# Mutational Analysis of a Minibinder Against a DUF1667 Domain-Containing Protein

The target was a DUF1667 domain-containing protein.

Target sequence: MQSRFQSEEENSVVKTIRCILCPTGCEIDVKKTSGEEVEFEGYTCKRGLDYAKQEFYEPRRVLTTTMRVRNGFLPLIPVRTEKAIPKDKINEALNIIAQKVIEAPIKMGDVLVEDIAHTDINLIASRNLDKA

Starting binder sequence: SALDKFLKYLKAIGEEEFDPFVKFAEKNKGKSFEEIAKAFEKEYDDEEAAIFIRAMRIEFEELYQ

Predicted starting complex, target first:
């Protein structure tokens, strides 16, 4: 039920997060209460709450892009982070990648940048690329 | 054109994650990279698309300025 004059607490929901930790797939609402505080609703377990908190406060994403290659059959190779990195580190990671040129041959899984952007996560090659 | 060469390299790389952008760009022949990038972000309207386009913009500029 929705009213133009008064809305229930649904109007204070700033984000809805689907928990991926179990088949239940809880949809967890993040509600703004007062000031900067938020409350989480809709979880059924502590792990789901912890997941929602992490996704809300420190979202992480796998970064997939290309890196320039010298002497390769192609001038670019696909690269990706081994694990999701903090979203706020993505621009720094992209700038680091853009400044590097790597030498062929390259094998899938090769670590091309260790500890990218101080994330403790490596950037790896997503395919083989032979020398030209 | 620079964009045509860029798309050719992305196709040759064979990374499936690039396919939505490559196919979208091919349907928009004649437009600039920035026109296609903006249209792609509008069409797919999600955070992953925005991150991907940011990455591709940087790579395109590094190759072709």
């Amino acid at each position: 039920m929705q009213s133009r004059f008064q809305s229930e607490e649904e109007n204070s929901v700033v984000k809805t997060i689907r928990c991926i930790l179990c088949p239940t797939g809880c949809e967890i609402d993040v509600k703004k209460t007062s000031g900067e505080e938020v409350e989480f609703e809709g979880y059924t377990c502590k792990r789901g709450l912890d997941y929602a908190k992490q996704e809300f406060y420190e979202p992480r994403r796998v970064l997939t892009t290309t890196m320039r290659v010298r002497n390769g059959f192609l001038p670019l190779i696909p690269v990706r982070t081994e694990k999701a990195i903090p979203k706020d580190k993505i621009n720094e990671a992209l700038n680091i990648i853009a400044q590097k040129v790597i030498e062929a041959p390259i094998k899938m899984g090769d670590v091309l940048v260790e500890d990218i952007a101080h994330t403790d996560i490596n950037l790896i090659a997503s395919r083989n690329l032979d020398k030209a | 054109s620079a964009l045509d060469k860029f798309l050719k390299y992305l196709k040759a790389i064979g990374e499936e994650e690039f396919d939505p952008f490559v196919k979208f760009a091919e349907k928009n022949k004649g437009k600039s990279f920035e026109e296609i990038a903006k249209a792609f972000e509008k069409e797919y309207d999600d955070e992953e698309a925005a991150i991907f386009i940011r990455a591709m913009r940087i790579e395109f500029e590094e190759l072709y300025q």

All structures and effects on binding described here were computed, not measured.

## 1. Variant I13L

The mutation I13L, in the binder's first helix, left predicted binding essentially unchanged. Like isoleucine, leucine lay against target Leu76 and Pro78 and made a backbone hydrogen bond to Arg127. It also reached target Ile77, while binder Glu17 lost its hydrogen bond to target Thr64. The starting design remained the running best.

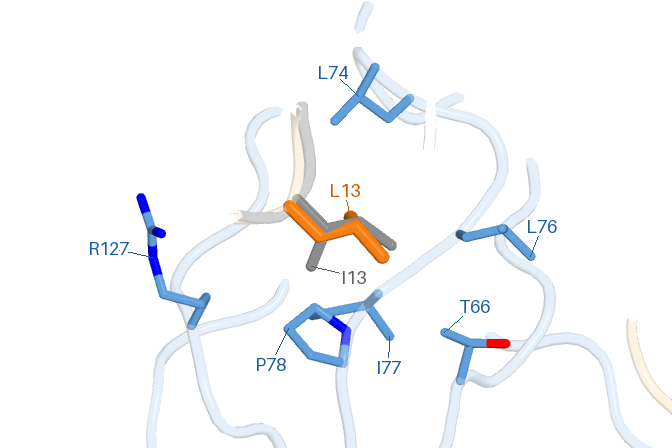
I13L near Leu76, Ile77, Pro78 and Arg127, with the old side chain gray, the new one orange and target residues blue. Each close-up shows one of several predicted models, with close polar atoms joined by dashes; the discussion ignores those that don't recur across predictions.

## 2. Variant Y9F

Predicted binding was greatly reduced by Y9F, also in helix 1. Binder Tyr9 had rested on target Pro75, but the variant could not be placed reliably on the target. Phenylalanine lacks only the hydroxyl, which suggested that this group mattered, although the contacts did not show why.

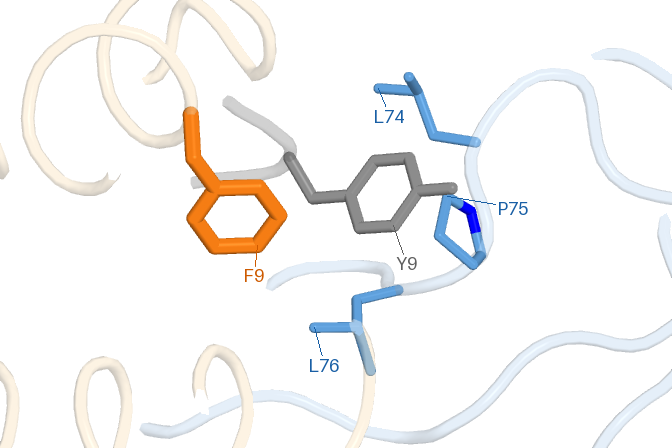
Y9F beside target Leu74, Pro75 and Leu76.

## 3. Variant E48Y

In helix 4, E48Y sharply reduced predicted binding. Binder Glu48 had formed a salt bridge with target Arg61, which neutral tyrosine cannot make. No dependable model of the complex emerged, so the lost charge and added bulk were only possible causes.

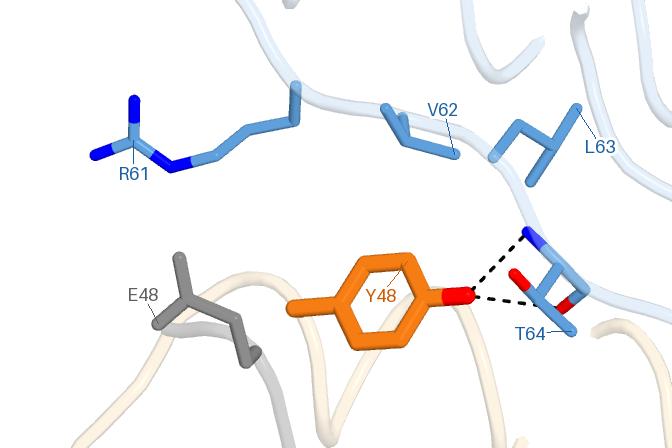
E48Y with target Arg61, Val62, Leu63 and Thr64.

## 4. Variant E62A

With E62A, near the end of helix 4, predicted binding was greatly improved, and this variant became the running best. Binder Glu62 had touched target Arg68 and Ala98, forming a salt bridge with the arginine. Alanine stayed against Arg68 and gained a backbone hydrogen bond to it, while binder Glu59 stopped packing against target Thr66. The smaller side chain may have let the backbone settle more favorably, outweighing the lost charge pair.

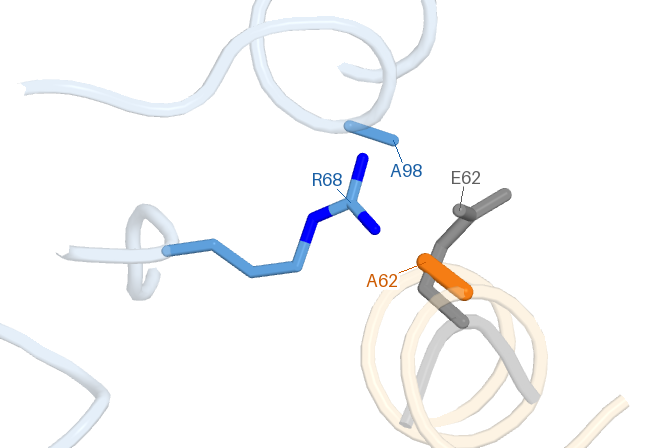
E62A alongside target Arg68 and Ala98.

## 5. Variant E47L

Adding E47L in helix 4 reduced predicted binding severely. Binder Glu47 had made salt bridges to target Arg61 and Lys87 and had also packed against the lysine. With leucine, the binder's placement became uncertain, probably because a hydrocarbon side chain could not complement these positive charges.

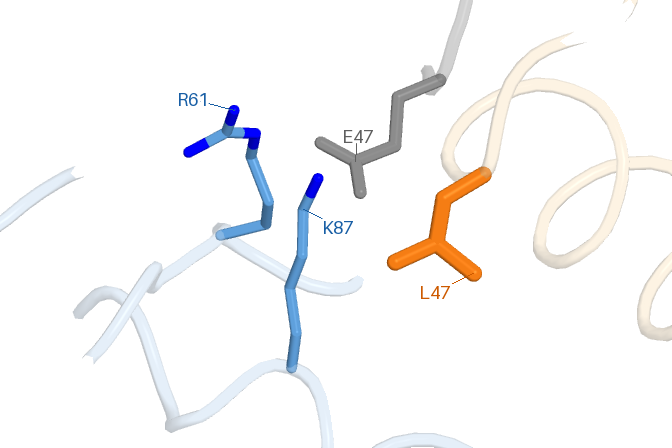
E47L with target Arg61 and Lys87.

## 6. Variant A62K

The mutation A62K reduced predicted binding, so alanine was retained. Lysine touched target Ala98 but gave up both the packing and the backbone hydrogen bond with Arg68. Binder Glu59 regained its packing against target Thr66, whereas binder Ile51 and Leu63 parted from target Ile90 and Arg68, respectively. Since long side chains of either charge fared worse than alanine, small size appeared to be the advantage.

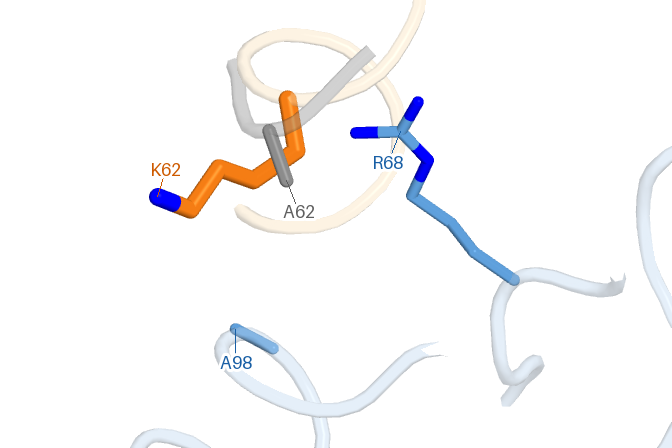
A62K near target Arg68 and Ala98.

## 7. Variant L63V

At the next position in helix 4, L63V reduced predicted binding. Leucine had spanned target Arg68 and Leu76, whereas the shorter valine reached only Arg68. Renewed packing of binder Glu59 against target Thr66 apparently did not make up for the missing hydrophobic contact.

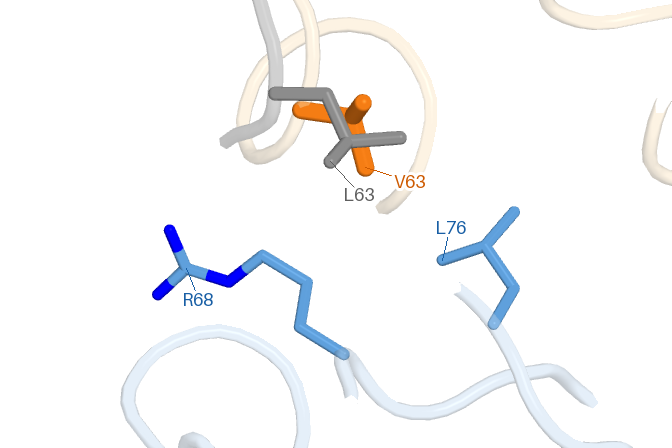
L63V beside target Arg68 and Leu76.

## 8. Variant L63M

Predicted binding was improved by L63M, which joined E62A in the running best. Methionine preserved the contacts with target Arg68 and Leu76 and extended to Pro75. Its longer, flexible side chain plausibly fitted this largely nonpolar surface better. A new salt bridge between binder Glu15 and target Arg80 may also have contributed.

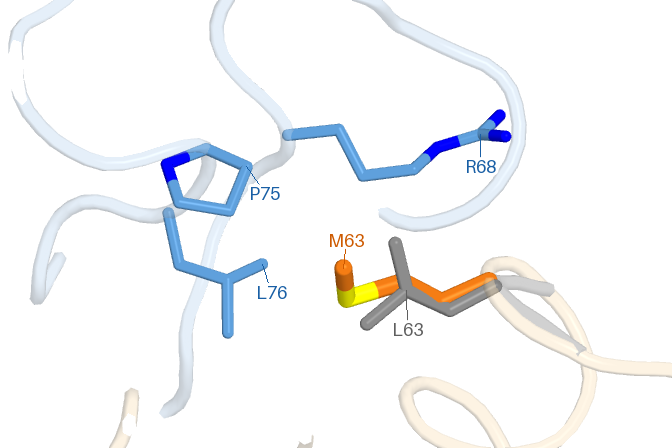
L63M with target Arg68, Pro75 and Leu76.

## 9. Variant R57K

The helix 4 mutation R57K left predicted binding about the same and was not kept. Neither basic residue engaged the target consistently, which probably explained the tolerance. A backbone hydrogen bond from binder Ile13 to target Arg127, absent from the running best, reappeared without evident benefit.

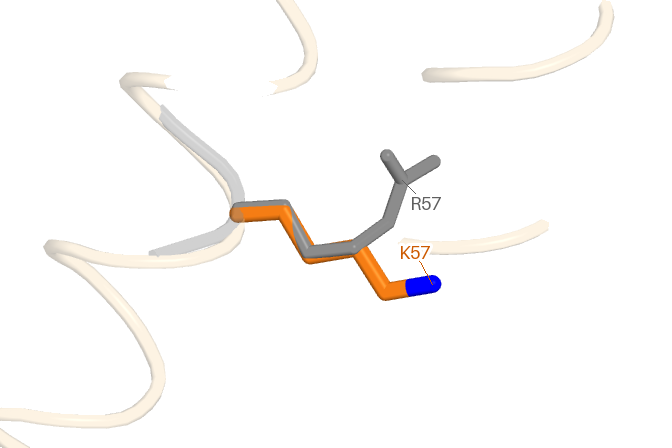
R57K, with no target residue near enough to be drawn.

## 10. Variant I13E

A large reduction in predicted binding followed I13E. In the running best, binder Ile13 lay against target Pro78, whereas the variant yielded no trustworthy bound arrangement. Placing a carboxylate against the nonpolar proline ring probably carried a cost, because charged groups shed water reluctantly.

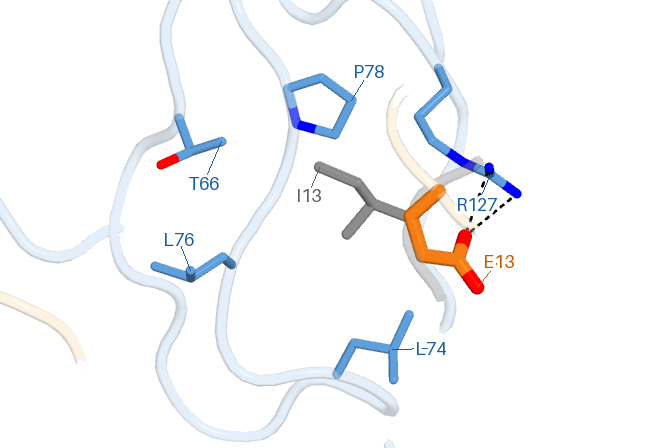
I13E near target Leu76, Pro78 and Arg127.

## 11. Variant I13L

Tested again, now alongside E62A and L63M, I13L left predicted binding effectively unchanged. Leucine kept the contact with target Pro78, added Leu76 and Ile77, and made a backbone hydrogen bond to Arg127. However, binder Gly14 lost its own backbone bond to that arginine, and binder Phe18 lost contact with target Thr65. These changes may have cancelled out, and isoleucine was retained.

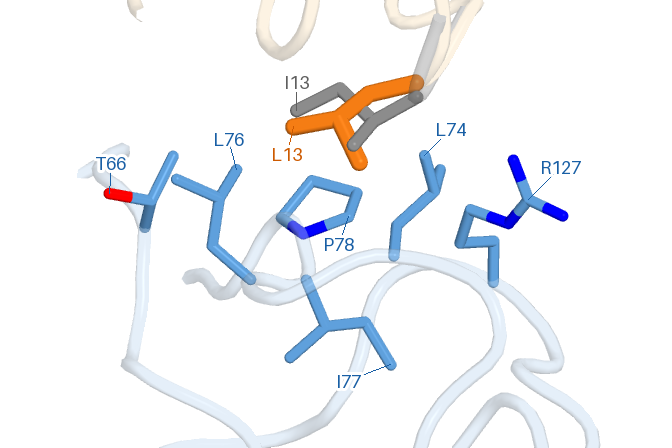
I13L among target Leu76, Ile77, Pro78 and Arg127.

## 12. Variant E48D

Predicted binding was little changed by E48D, which was not carried forward. The shorter aspartate still formed the salt bridge with target Arg61. Elsewhere, the backbone bond to target Arg127 moved from binder Gly14 to Ile13, and binder Glu15 and Glu17 lost their salt bridges to target Arg80. Taken with E48Y, this suggested that negative charge mattered more than exact length at position 48.

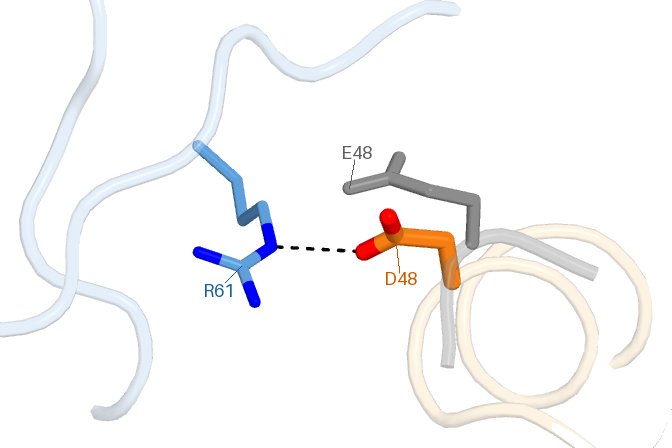
E48D beside target Arg61.

## 13. Variant E59Q

In helix 4, E59Q made no appreciable difference to predicted binding, and the running best stood. Glutamine preserved glutamate's hydrogen bond to target Thr66, bonded to its backbone as well and packed against it. Binder Ile13 gained contact with target Leu76, while binder Glu17 lost its salt bridge to target Arg80. Position 59 thus seemed not to need a charge.

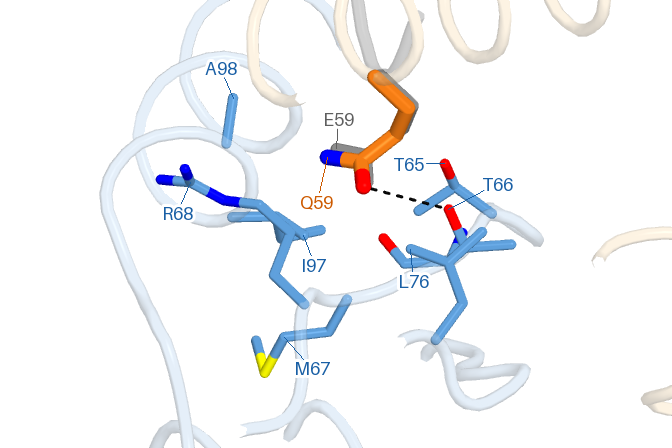
E59Q with target Thr66, Met67, Arg68 and Leu76.

## 14. Variant E17P

Introducing E17P in helix 2 left predicted binding roughly unchanged, and the mutation was not adopted. Proline still touched target Thr64 but lacked glutamate's hydrogen bond to it and salt bridge to Arg80. Binder Glu15 also lost its contacts with target Pro78 and Arg80, and the backbone bond to target Arg127 passed from binder Gly14 to Ala12. New packing of binder Tyr9 and Ile13 against target Leu76 may have compensated.

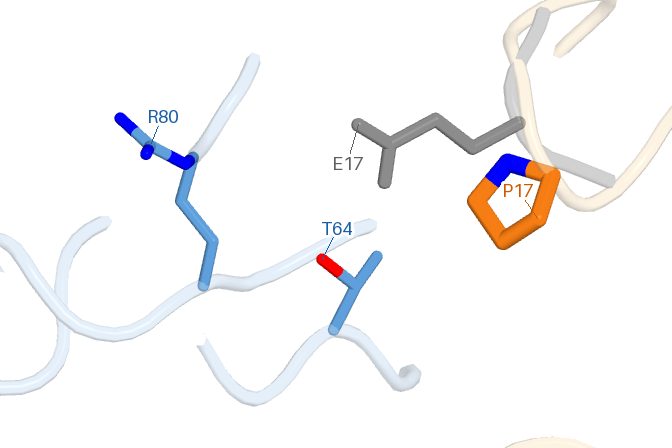
E17P near target Thr64 and Arg80.

## 15. Variant L10Y

The helix 1 mutation L10Y greatly reduced predicted binding. Leucine had only grazed target Thr66 and Leu76, whereas tyrosine packed against both and hydrogen-bonded to Thr66. Meanwhile, binder Phe6 lost contact with target Leu76, binder Gly14 its backbone bond to target Arg127, and binder Glu15 its salt bridge to target Arg80. The bulky ring may have gained its contacts by displacing its neighbors.

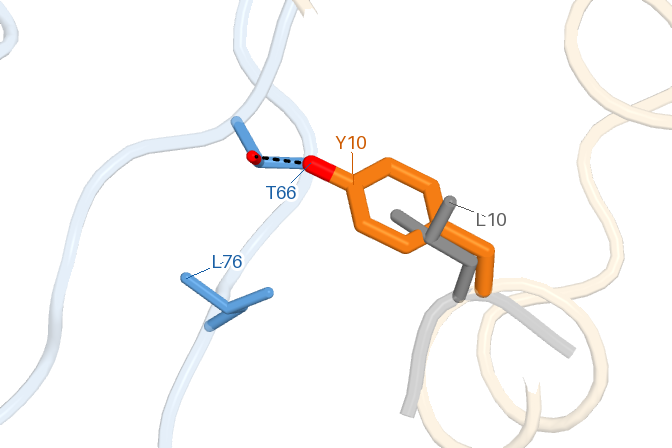
L10Y beside target Thr66 and Leu76.

## 16. Variant E59L

With E59L, predicted binding was strongly reduced. Leucine exchanged the hydrogen bond to target Thr66 for packing against Leu76. Binder Ile13 also gained contact with target Leu76 as binder Phe6 lost it, and binder Glu15 and Glu17 lost their salt bridges to target Arg80. Because glutamine had been tolerated, lost hydrogen bonding was a likelier cause than lost charge.

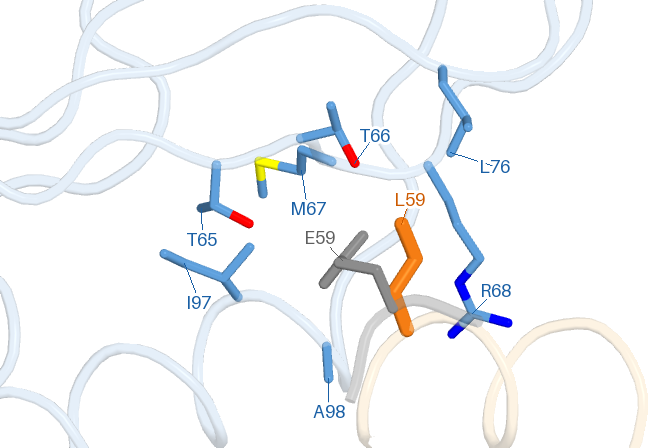
E59L with target Thr66, Arg68 and Leu76.

## The final design and what the predictions favored

The best design overall carried E62A and L63M. Its interface was modelled with confidence, and its predicted binding was greatly improved over the start.

Final binder sequence: SALDKFLKYLKAIGEEEFDPFVKFAEKNKGKSFEEIAKAFEKEYDDEEAAIFIRAMRIEFEAMYQ

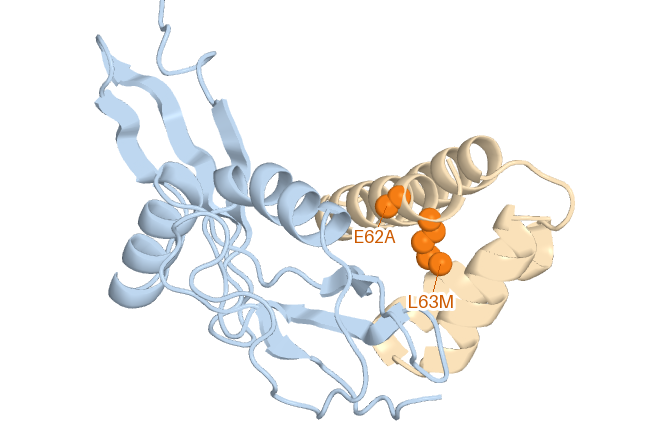
The final complex, with the target pale blue, the binder pale orange and the side chains from E62A and L63M as orange spheres.

The predictions favored a small residue at binder position 62, with a backbone hydrogen bond to target Arg68, and a long, flexible hydrophobic residue at 63, reaching target Pro75 and Leu76. They also favored keeping acidic residues at binder positions 47 and 48, facing the basic patch of target Arg61 and Lys87, and glutamate or glutamine at 59 to hydrogen-bond with target Thr66. In binder helix 1, they supported tyrosine at 9, leucine at 10, and isoleucine or leucine at 13 against target Pro78. Binder positions 17 and 57 tolerated the substitutions tried.

The binder changes to avoid, on these predictions, were long charged residues at 62, a shorter side chain at 63, hydrophobic or aromatic replacements at 47, 48 or 59, an acid at 13, a bulky ring at 10, and removal of the Tyr9 hydroxyl.